Engineer: What surface does this minibinder cover on its target, a transposase family protein from Cyanophyceae?

Target: MTYEQVKSLKSEDFKRLCGVRPDTFNEMLEVVRSLHRTKQKTGRPGKLSLEDQLLMTLEYWREYRTYFHIGQSWGVNESTAYRIIRKIEDTLTKSAYLLFFG

Starting binder: MKMVAEIRARKKGAKGLSTHLVERQVPDDITRNQMIDLLFELVLSFRADGFPEVRTILLLKMTKNGPRPAARLILKKGMSNAEVKAFLDKFQ

A model of the two together, with the target as the first chain:
Amino acid sequence: MTYEQVKSLKSEDFKRLCGVRPDTFNEMLEVVRSLHRTKQKTGRPGKLSLEDQLLMTLEYWREYRTYFHIGQSWGVNESTAYRIIRKIEDTLTKSAYLLFFG
Amino acid sequence: MKMVAEIRARKKGAKGLSTHLVERQVPDDITRNQMIDLLFELVLSFRADGFPEVRTILLLKMTKNGPRPAARLILKKGMSNAEVKAFLDKFQ
């Protein structure tokens, strides 16, 4: 599910679908944005938004699915899903988080 | 029940992280606070065992339907044991 589809959900529904509360998601997103703000925009059209890249990573964490299956969910190939998820993971270790599932 | 922890940590002297799987027997009704205690124990155990930097821990419940994620800890680079404890105490 994309960020556009979930952004308006009530907090509990957002958490059930995305794995974190909206305010936690926004904290994570700000960490991700801060690193991308220091890099020049690549200018590539059709690229997944940073919000969607974070959602993809949270889906991977929550569902314990292969990179192939995550790629199928998001319309990207397996290597692209791997690269995105590893980038987001590396970025998020600039802070600390504890997530509970289920 | 059995839980498996997937731990990403850096061994002393290594440049990068490696992935490690550790099994633990836990109560079938393990609570959030008990999972927090387990996470901290794992951080301390790995650091004492020559992994000065523990970066992430994923706790998996090993059910008859396969592994099910229960919790994920992500640590900031360079957190001391006291800082990890203080962080985890926020959730108890």

Analyst: It pairs with a hydrophobic target strand, Tyr97 to Phe101, and covers the target's nearby Trp61, Tyr64 and Thr93. However plausible, the structures and binding effects here are all computed, not measured. Each design changes one binder residue in the incumbent, the best so far, and only improvements carry forward.

Engineer: What does changing leucine 60 to lysine do?

Analyst: Predicted affinity decreases. Both side chains rest against target Tyr64, but binder Leu58 loses contact with that ring. A charge may suit this spot poorly.

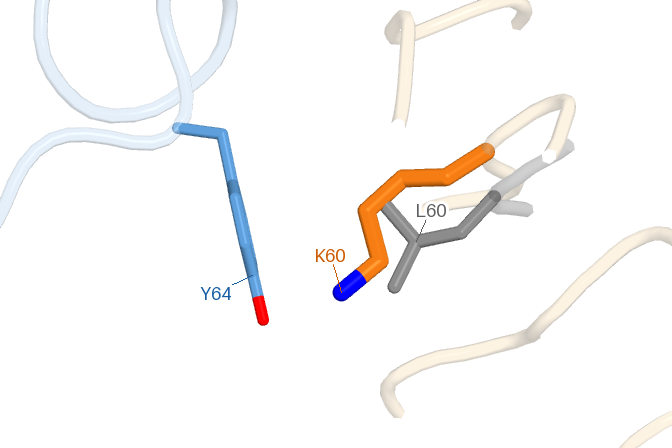
Leucine 60 to lysine beside target Tyr64, with the old side chain gray, the new one orange and target residues blue. Here and below, any dashes link polar atoms that lie close in one sampled model; the description keeps to bonds found in a majority of the models.

Engineer: And glutamate 6 to histidine?

Analyst: Predicted binding is essentially unchanged. Histidine lies against target Tyr64, which glutamate only grazes, but the added contact brings no clear benefit.

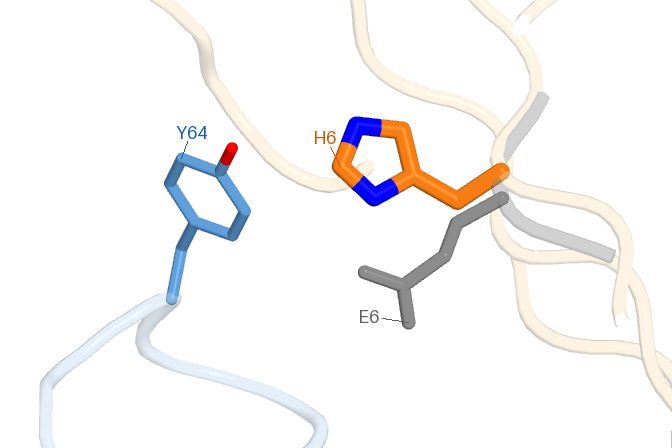
Glutamate 6 to histidine beside target Tyr64.

Engineer: Phenylalanine 87 to tyrosine, in the second helix?

Analyst: Predicted affinity holds about level. Tyrosine adds hydrogen bonds to the backbone of target Ala96 and Leu98 but gives up packing against Leu98, perhaps an even trade.

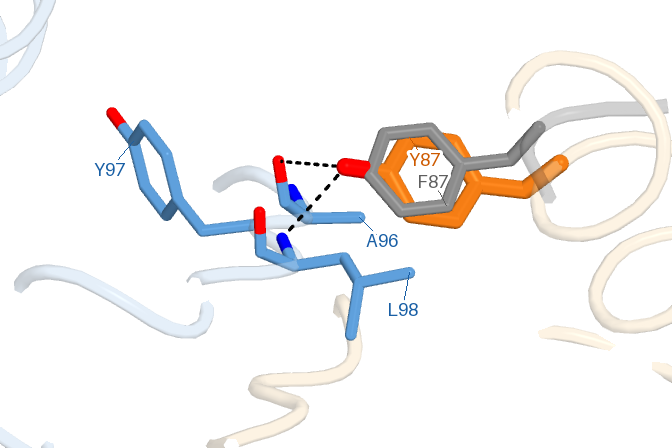
Phenylalanine 87 to tyrosine with target Ala96, Tyr97 and Leu98.

Engineer: What about arginine 32 to asparagine, in the first helix?

Analyst: The modelled interface is about as good as before. Either residue touches target Phe100. The salt bridge between binder Arg72 and target Glu89 disappears, hinting that it contributes little.

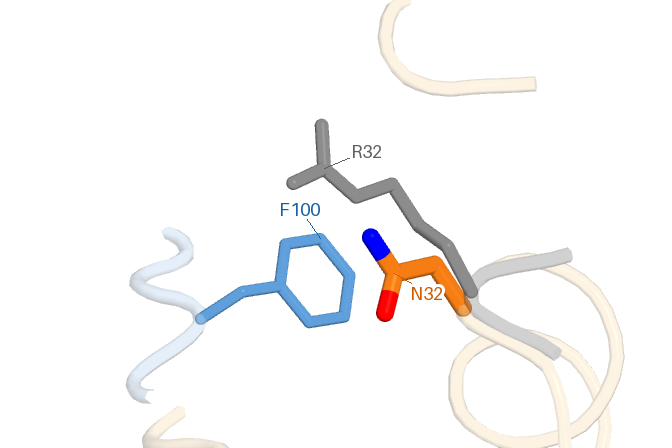
Arginine 32 to asparagine beside target Phe100.

Engineer: Leucine 58 to arginine, on the third strand?

Analyst: Predicted binding is improved, and this design becomes the incumbent. Arginine keeps leucine's contact with target Tyr64, while binder Pro69 and Arg72 lose theirs with target Phe101. These contacts don't explain the gain.

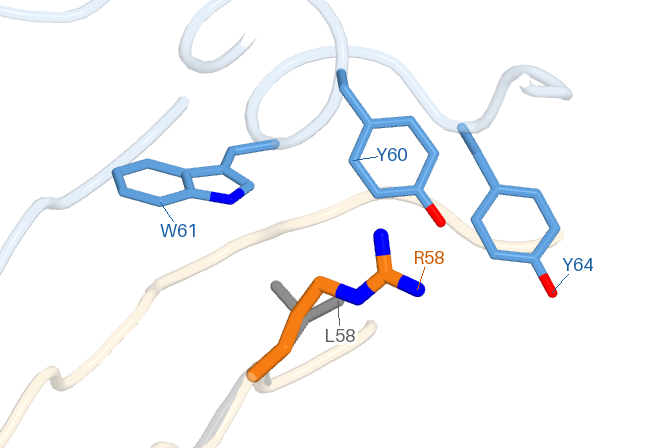
Leucine 58 to arginine with target Tyr60, Trp61 and Tyr64.

Engineer: How does isoleucine 74 to tryptophan fare, on the fourth strand?

Analyst: It is predicted to weaken binding greatly. Tryptophan still touches target Trp61 and Tyr97 and keeps the backbone pairing, but trades target Thr93 for Leu99. Its double ring may be too bulky to sit as isoleucine does.

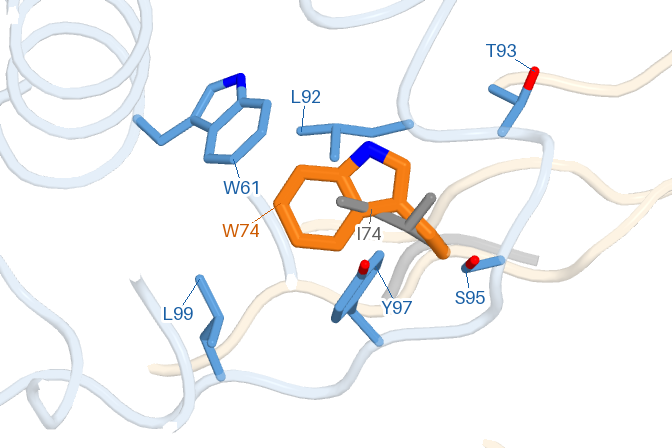
Isoleucine 74 to tryptophan with target Trp61, Thr93, Tyr97 and Leu99.

Engineer: Proline 67 to phenylalanine, on the same strand?

Analyst: The modelled interface deteriorates. Both rings meet target Tyr64, and binder Arg58 even gains a hydrogen bond to the backbone of target Tyr60. The cost may lie in losing proline's backbone constraint.

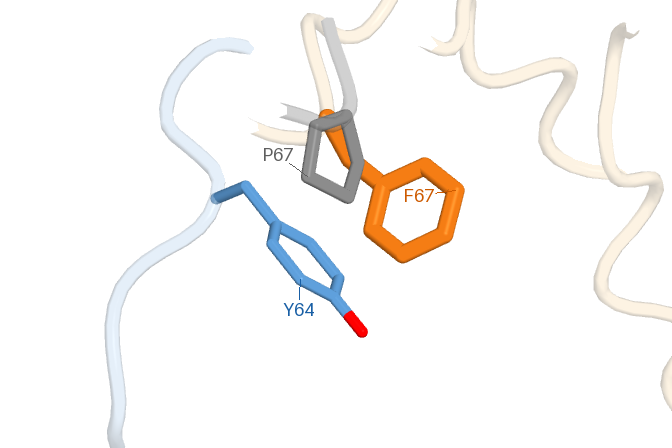
Proline 67 to phenylalanine beside target Tyr64.

Engineer: And proline 67 to glycine?

Analyst: Predicted binding is reduced. Glycine hardly reaches target Tyr64, although binder Arg58 gains the same hydrogen bond. With both a larger and a smaller residue losing, proline's rigid shape probably matters.

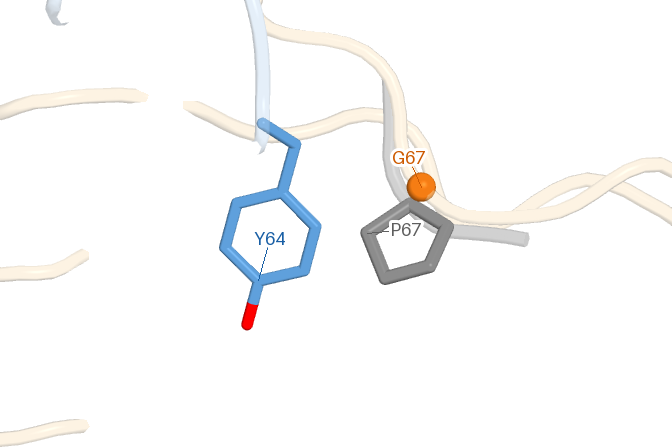
Proline 67 to glycine beside target Tyr64.

Engineer: What about isoleucine 74 to valine?

Analyst: That brings a large predicted loss. One carbon shorter, valine retains target Thr93 and Tyr97 but misses Trp61, and binder Arg55 stops packing against Thr93. Together with tryptophan, this suggests a site with little tolerance in size.

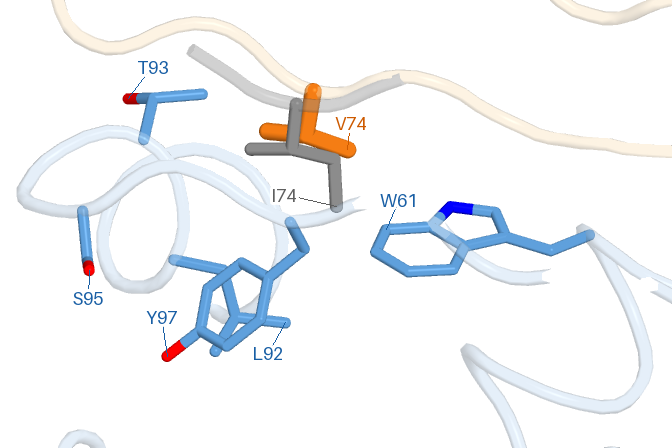
Isoleucine 74 to valine with target Trp61, Thr93 and Tyr97.

Engineer: Leucine 39 to methionine, in the first helix?

Analyst: Predicted affinity barely moves. Methionine settles against target Leu98, which leucine only brushes. Several binder residues already cover Leu98, so another may add little.

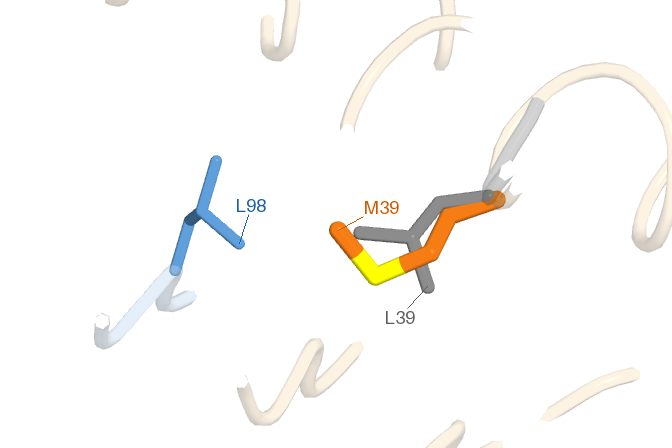
Leucine 39 to methionine beside target Leu98.

Engineer: Alanine 70 to isoleucine, on the fourth strand?

Analyst: There is no clear predicted gain or loss. Either residue bonds to target Phe101 backbone to backbone, which may explain the tolerance. Binder Pro69 picks up target Trp61 and binder Arg72 regains Phe101, without evident benefit.

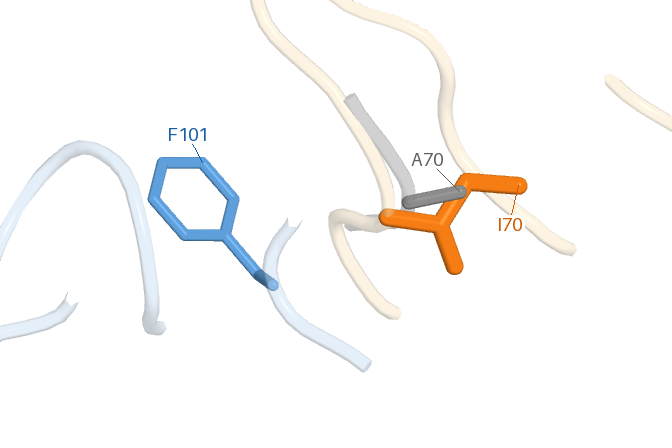
Alanine 70 to isoleucine beside target Phe101.

Engineer: And next door, proline 69 to valine?

Analyst: Predicted affinity decreases sharply. Proline touches Arg62 and Tyr64 in the target's loop; valine keeps Arg62 but exchanges Tyr64 for target Phe101. Proline plausibly holds this stretch in a shape that fits the loop.

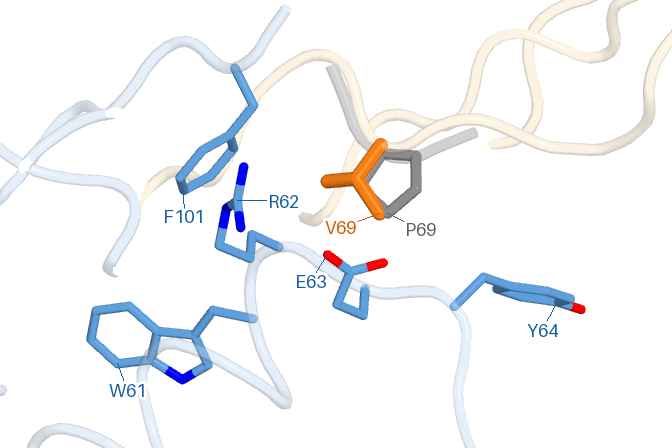
Proline 69 to valine with target Arg62, Tyr64 and Phe101.

Engineer: What does arginine 55 to glutamine do, on the third strand?

Analyst: It is predicted to strengthen binding, and joins Arg58 in the incumbent. Glutamine stays against target Thr93 without arginine's hydrogen bond. Binder Arg8, Arg72 and Ile74 gain contacts with target Arg86, Phe101 and Leu92, respectively, so the smaller, neutral residue may allow closer seating.

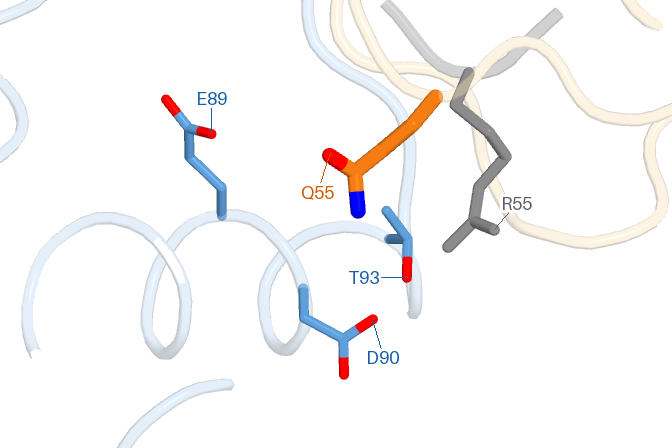
Arginine 55 to glutamine with target Glu89, Asp90 and Thr93.

Engineer: Leucine 60 to phenylalanine?

Analyst: The modelled interface deteriorates badly. Both residues contact target Tyr64, so the contacts offer no explanation; the broad, rigid ring may simply fit less well.

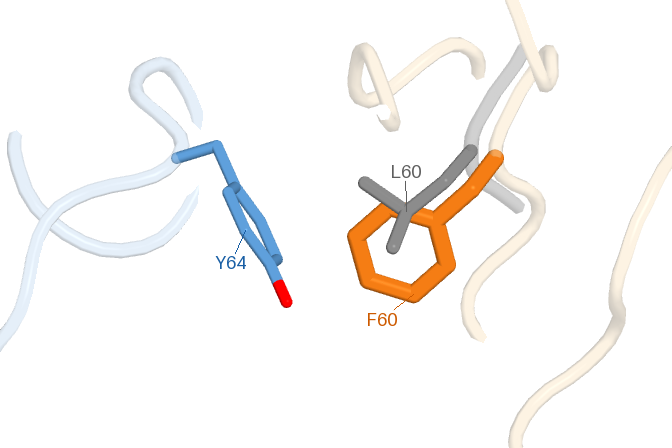
Leucine 60 to phenylalanine beside target Tyr64.

Engineer: How about leucine 60 to arginine?

Analyst: Predicted binding is greatly reduced. Contact with target Tyr64 persists, but binder Pro69 trades target Glu63 for Phe101, which binder Arg72 releases. The long, charged side chain may disturb its neighbours.

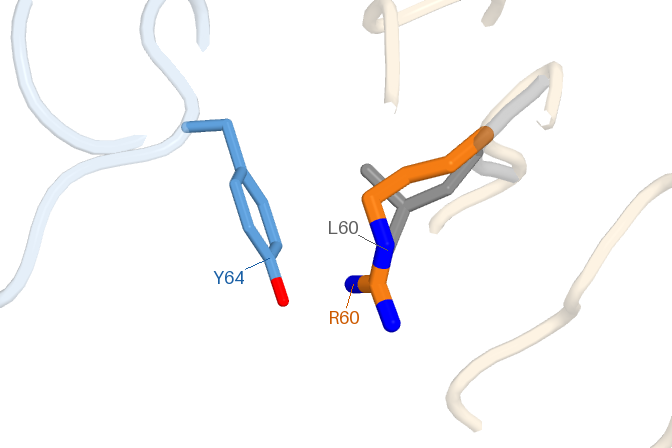
Leucine 60 to arginine beside target Tyr64.

Engineer: And leucine 60 to methionine?

Analyst: Predicted affinity decreases, though less steeply. Methionine also meets target Tyr64 and is nonpolar, so hydrophobicity alone seems insufficient. All four replacements point to a preference for leucine's compact, branched shape.

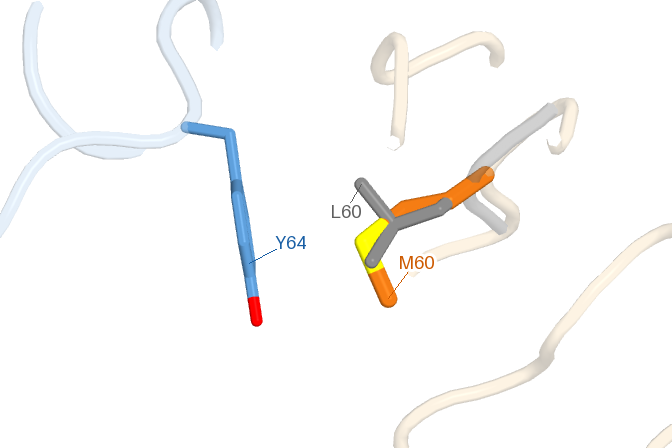
Leucine 60 to methionine beside target Tyr64.

Engineer: Arginine 72 to methionine, on the fourth strand?

Analyst: Predicted affinity increases, and the incumbent takes this change too. Methionine forfeits the salt bridge to target Glu89 but keeps contact with target Trp61 and Phe101 and the backbone bond to Leu99. Binder Arg58 and Pro69 now touch Trp61, with Arg58 also hydrogen-bonding to its backbone. A nonpolar chain probably suits these aromatic surroundings better.

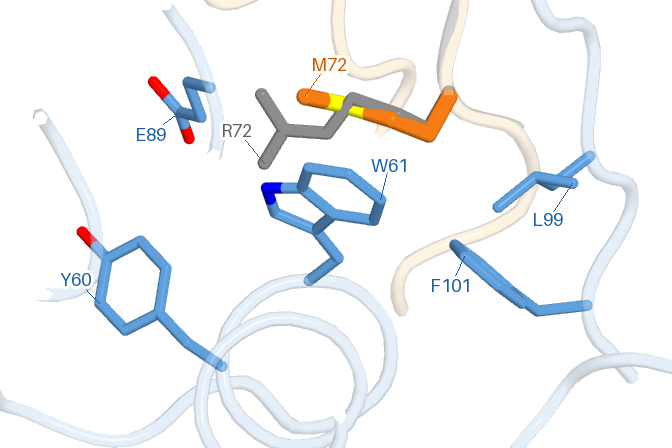
Arginine 72 to methionine with target Trp61, Glu89, Leu99 and Phe101.

Engineer: What about lysine 76 to asparagine, in a loop?

Analyst: Predicted binding is much the same, so lysine stays. Asparagine replaces packing against target Lys94 and Ser95 with hydrogen bonds to the backbone of target Thr93 and Lys94, keeping the backbone bond to Ser95. The two arrangements seem comparable.

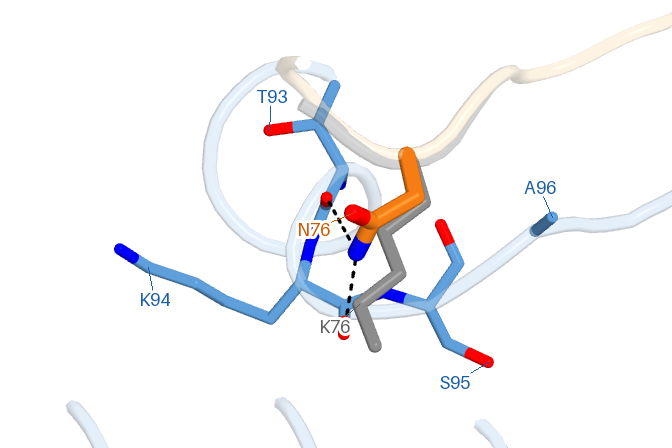
Lysine 76 to asparagine with target Thr93, Lys94 and Ser95.

Engineer: Which design is best overall?

Analyst: The one combining leucine 58 to arginine, arginine 55 to glutamine and arginine 72 to methionine. Its predicted binding is greatly improved over the start, and its interface is modelled with confidence.

Its sequence: MKMVAEIRARKKGAKGLSTHLVERQVPDDITRNQMIDLLFELVLSFRADGFPEVQTIRLLKMTKNGPRPAAMLILKKGMSNAEVKAFLDKFQ

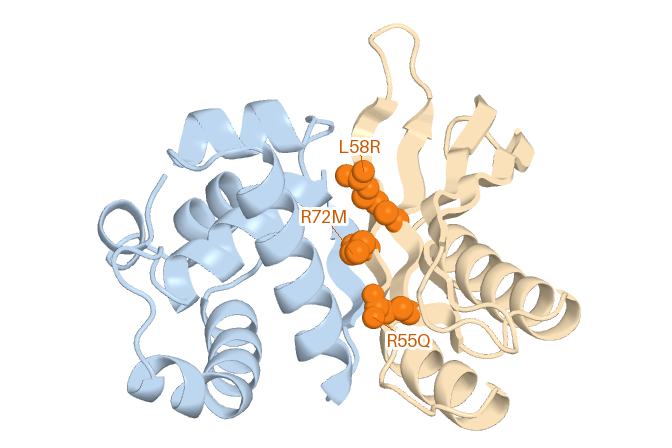
The final complex, with the target pale blue, the binder pale orange and the side chains that differ from the start as orange spheres.

Engineer: So what does this target want from a binder?

Analyst: The predictions favor a binder strand that pairs with the target's through the backbones of positions 70, 72 and 74, with hydrophobic side chains covering target Leu98 and Phe100. Around target Trp61, they favor the binder's nonpolar Met72, closely fitting Ile74 and Arg58, which can bond to the target's backbone. Beside target Thr93, neutral glutamine is preferred to arginine at binder position 55. Around target Tyr64, the binder does best with compact Leu60 and rigid Pro67 and Pro69.

They argue against replacing those prolines, enlarging or shortening Ile74, or putting a charged, aromatic or longer side chain at binder position 60. Extra contacts or hydrogen bonds from binder positions 6, 39, 76 and 87 bring no clear predicted gain, suggesting that fit around target Trp61 and Tyr64 matters more than added contact.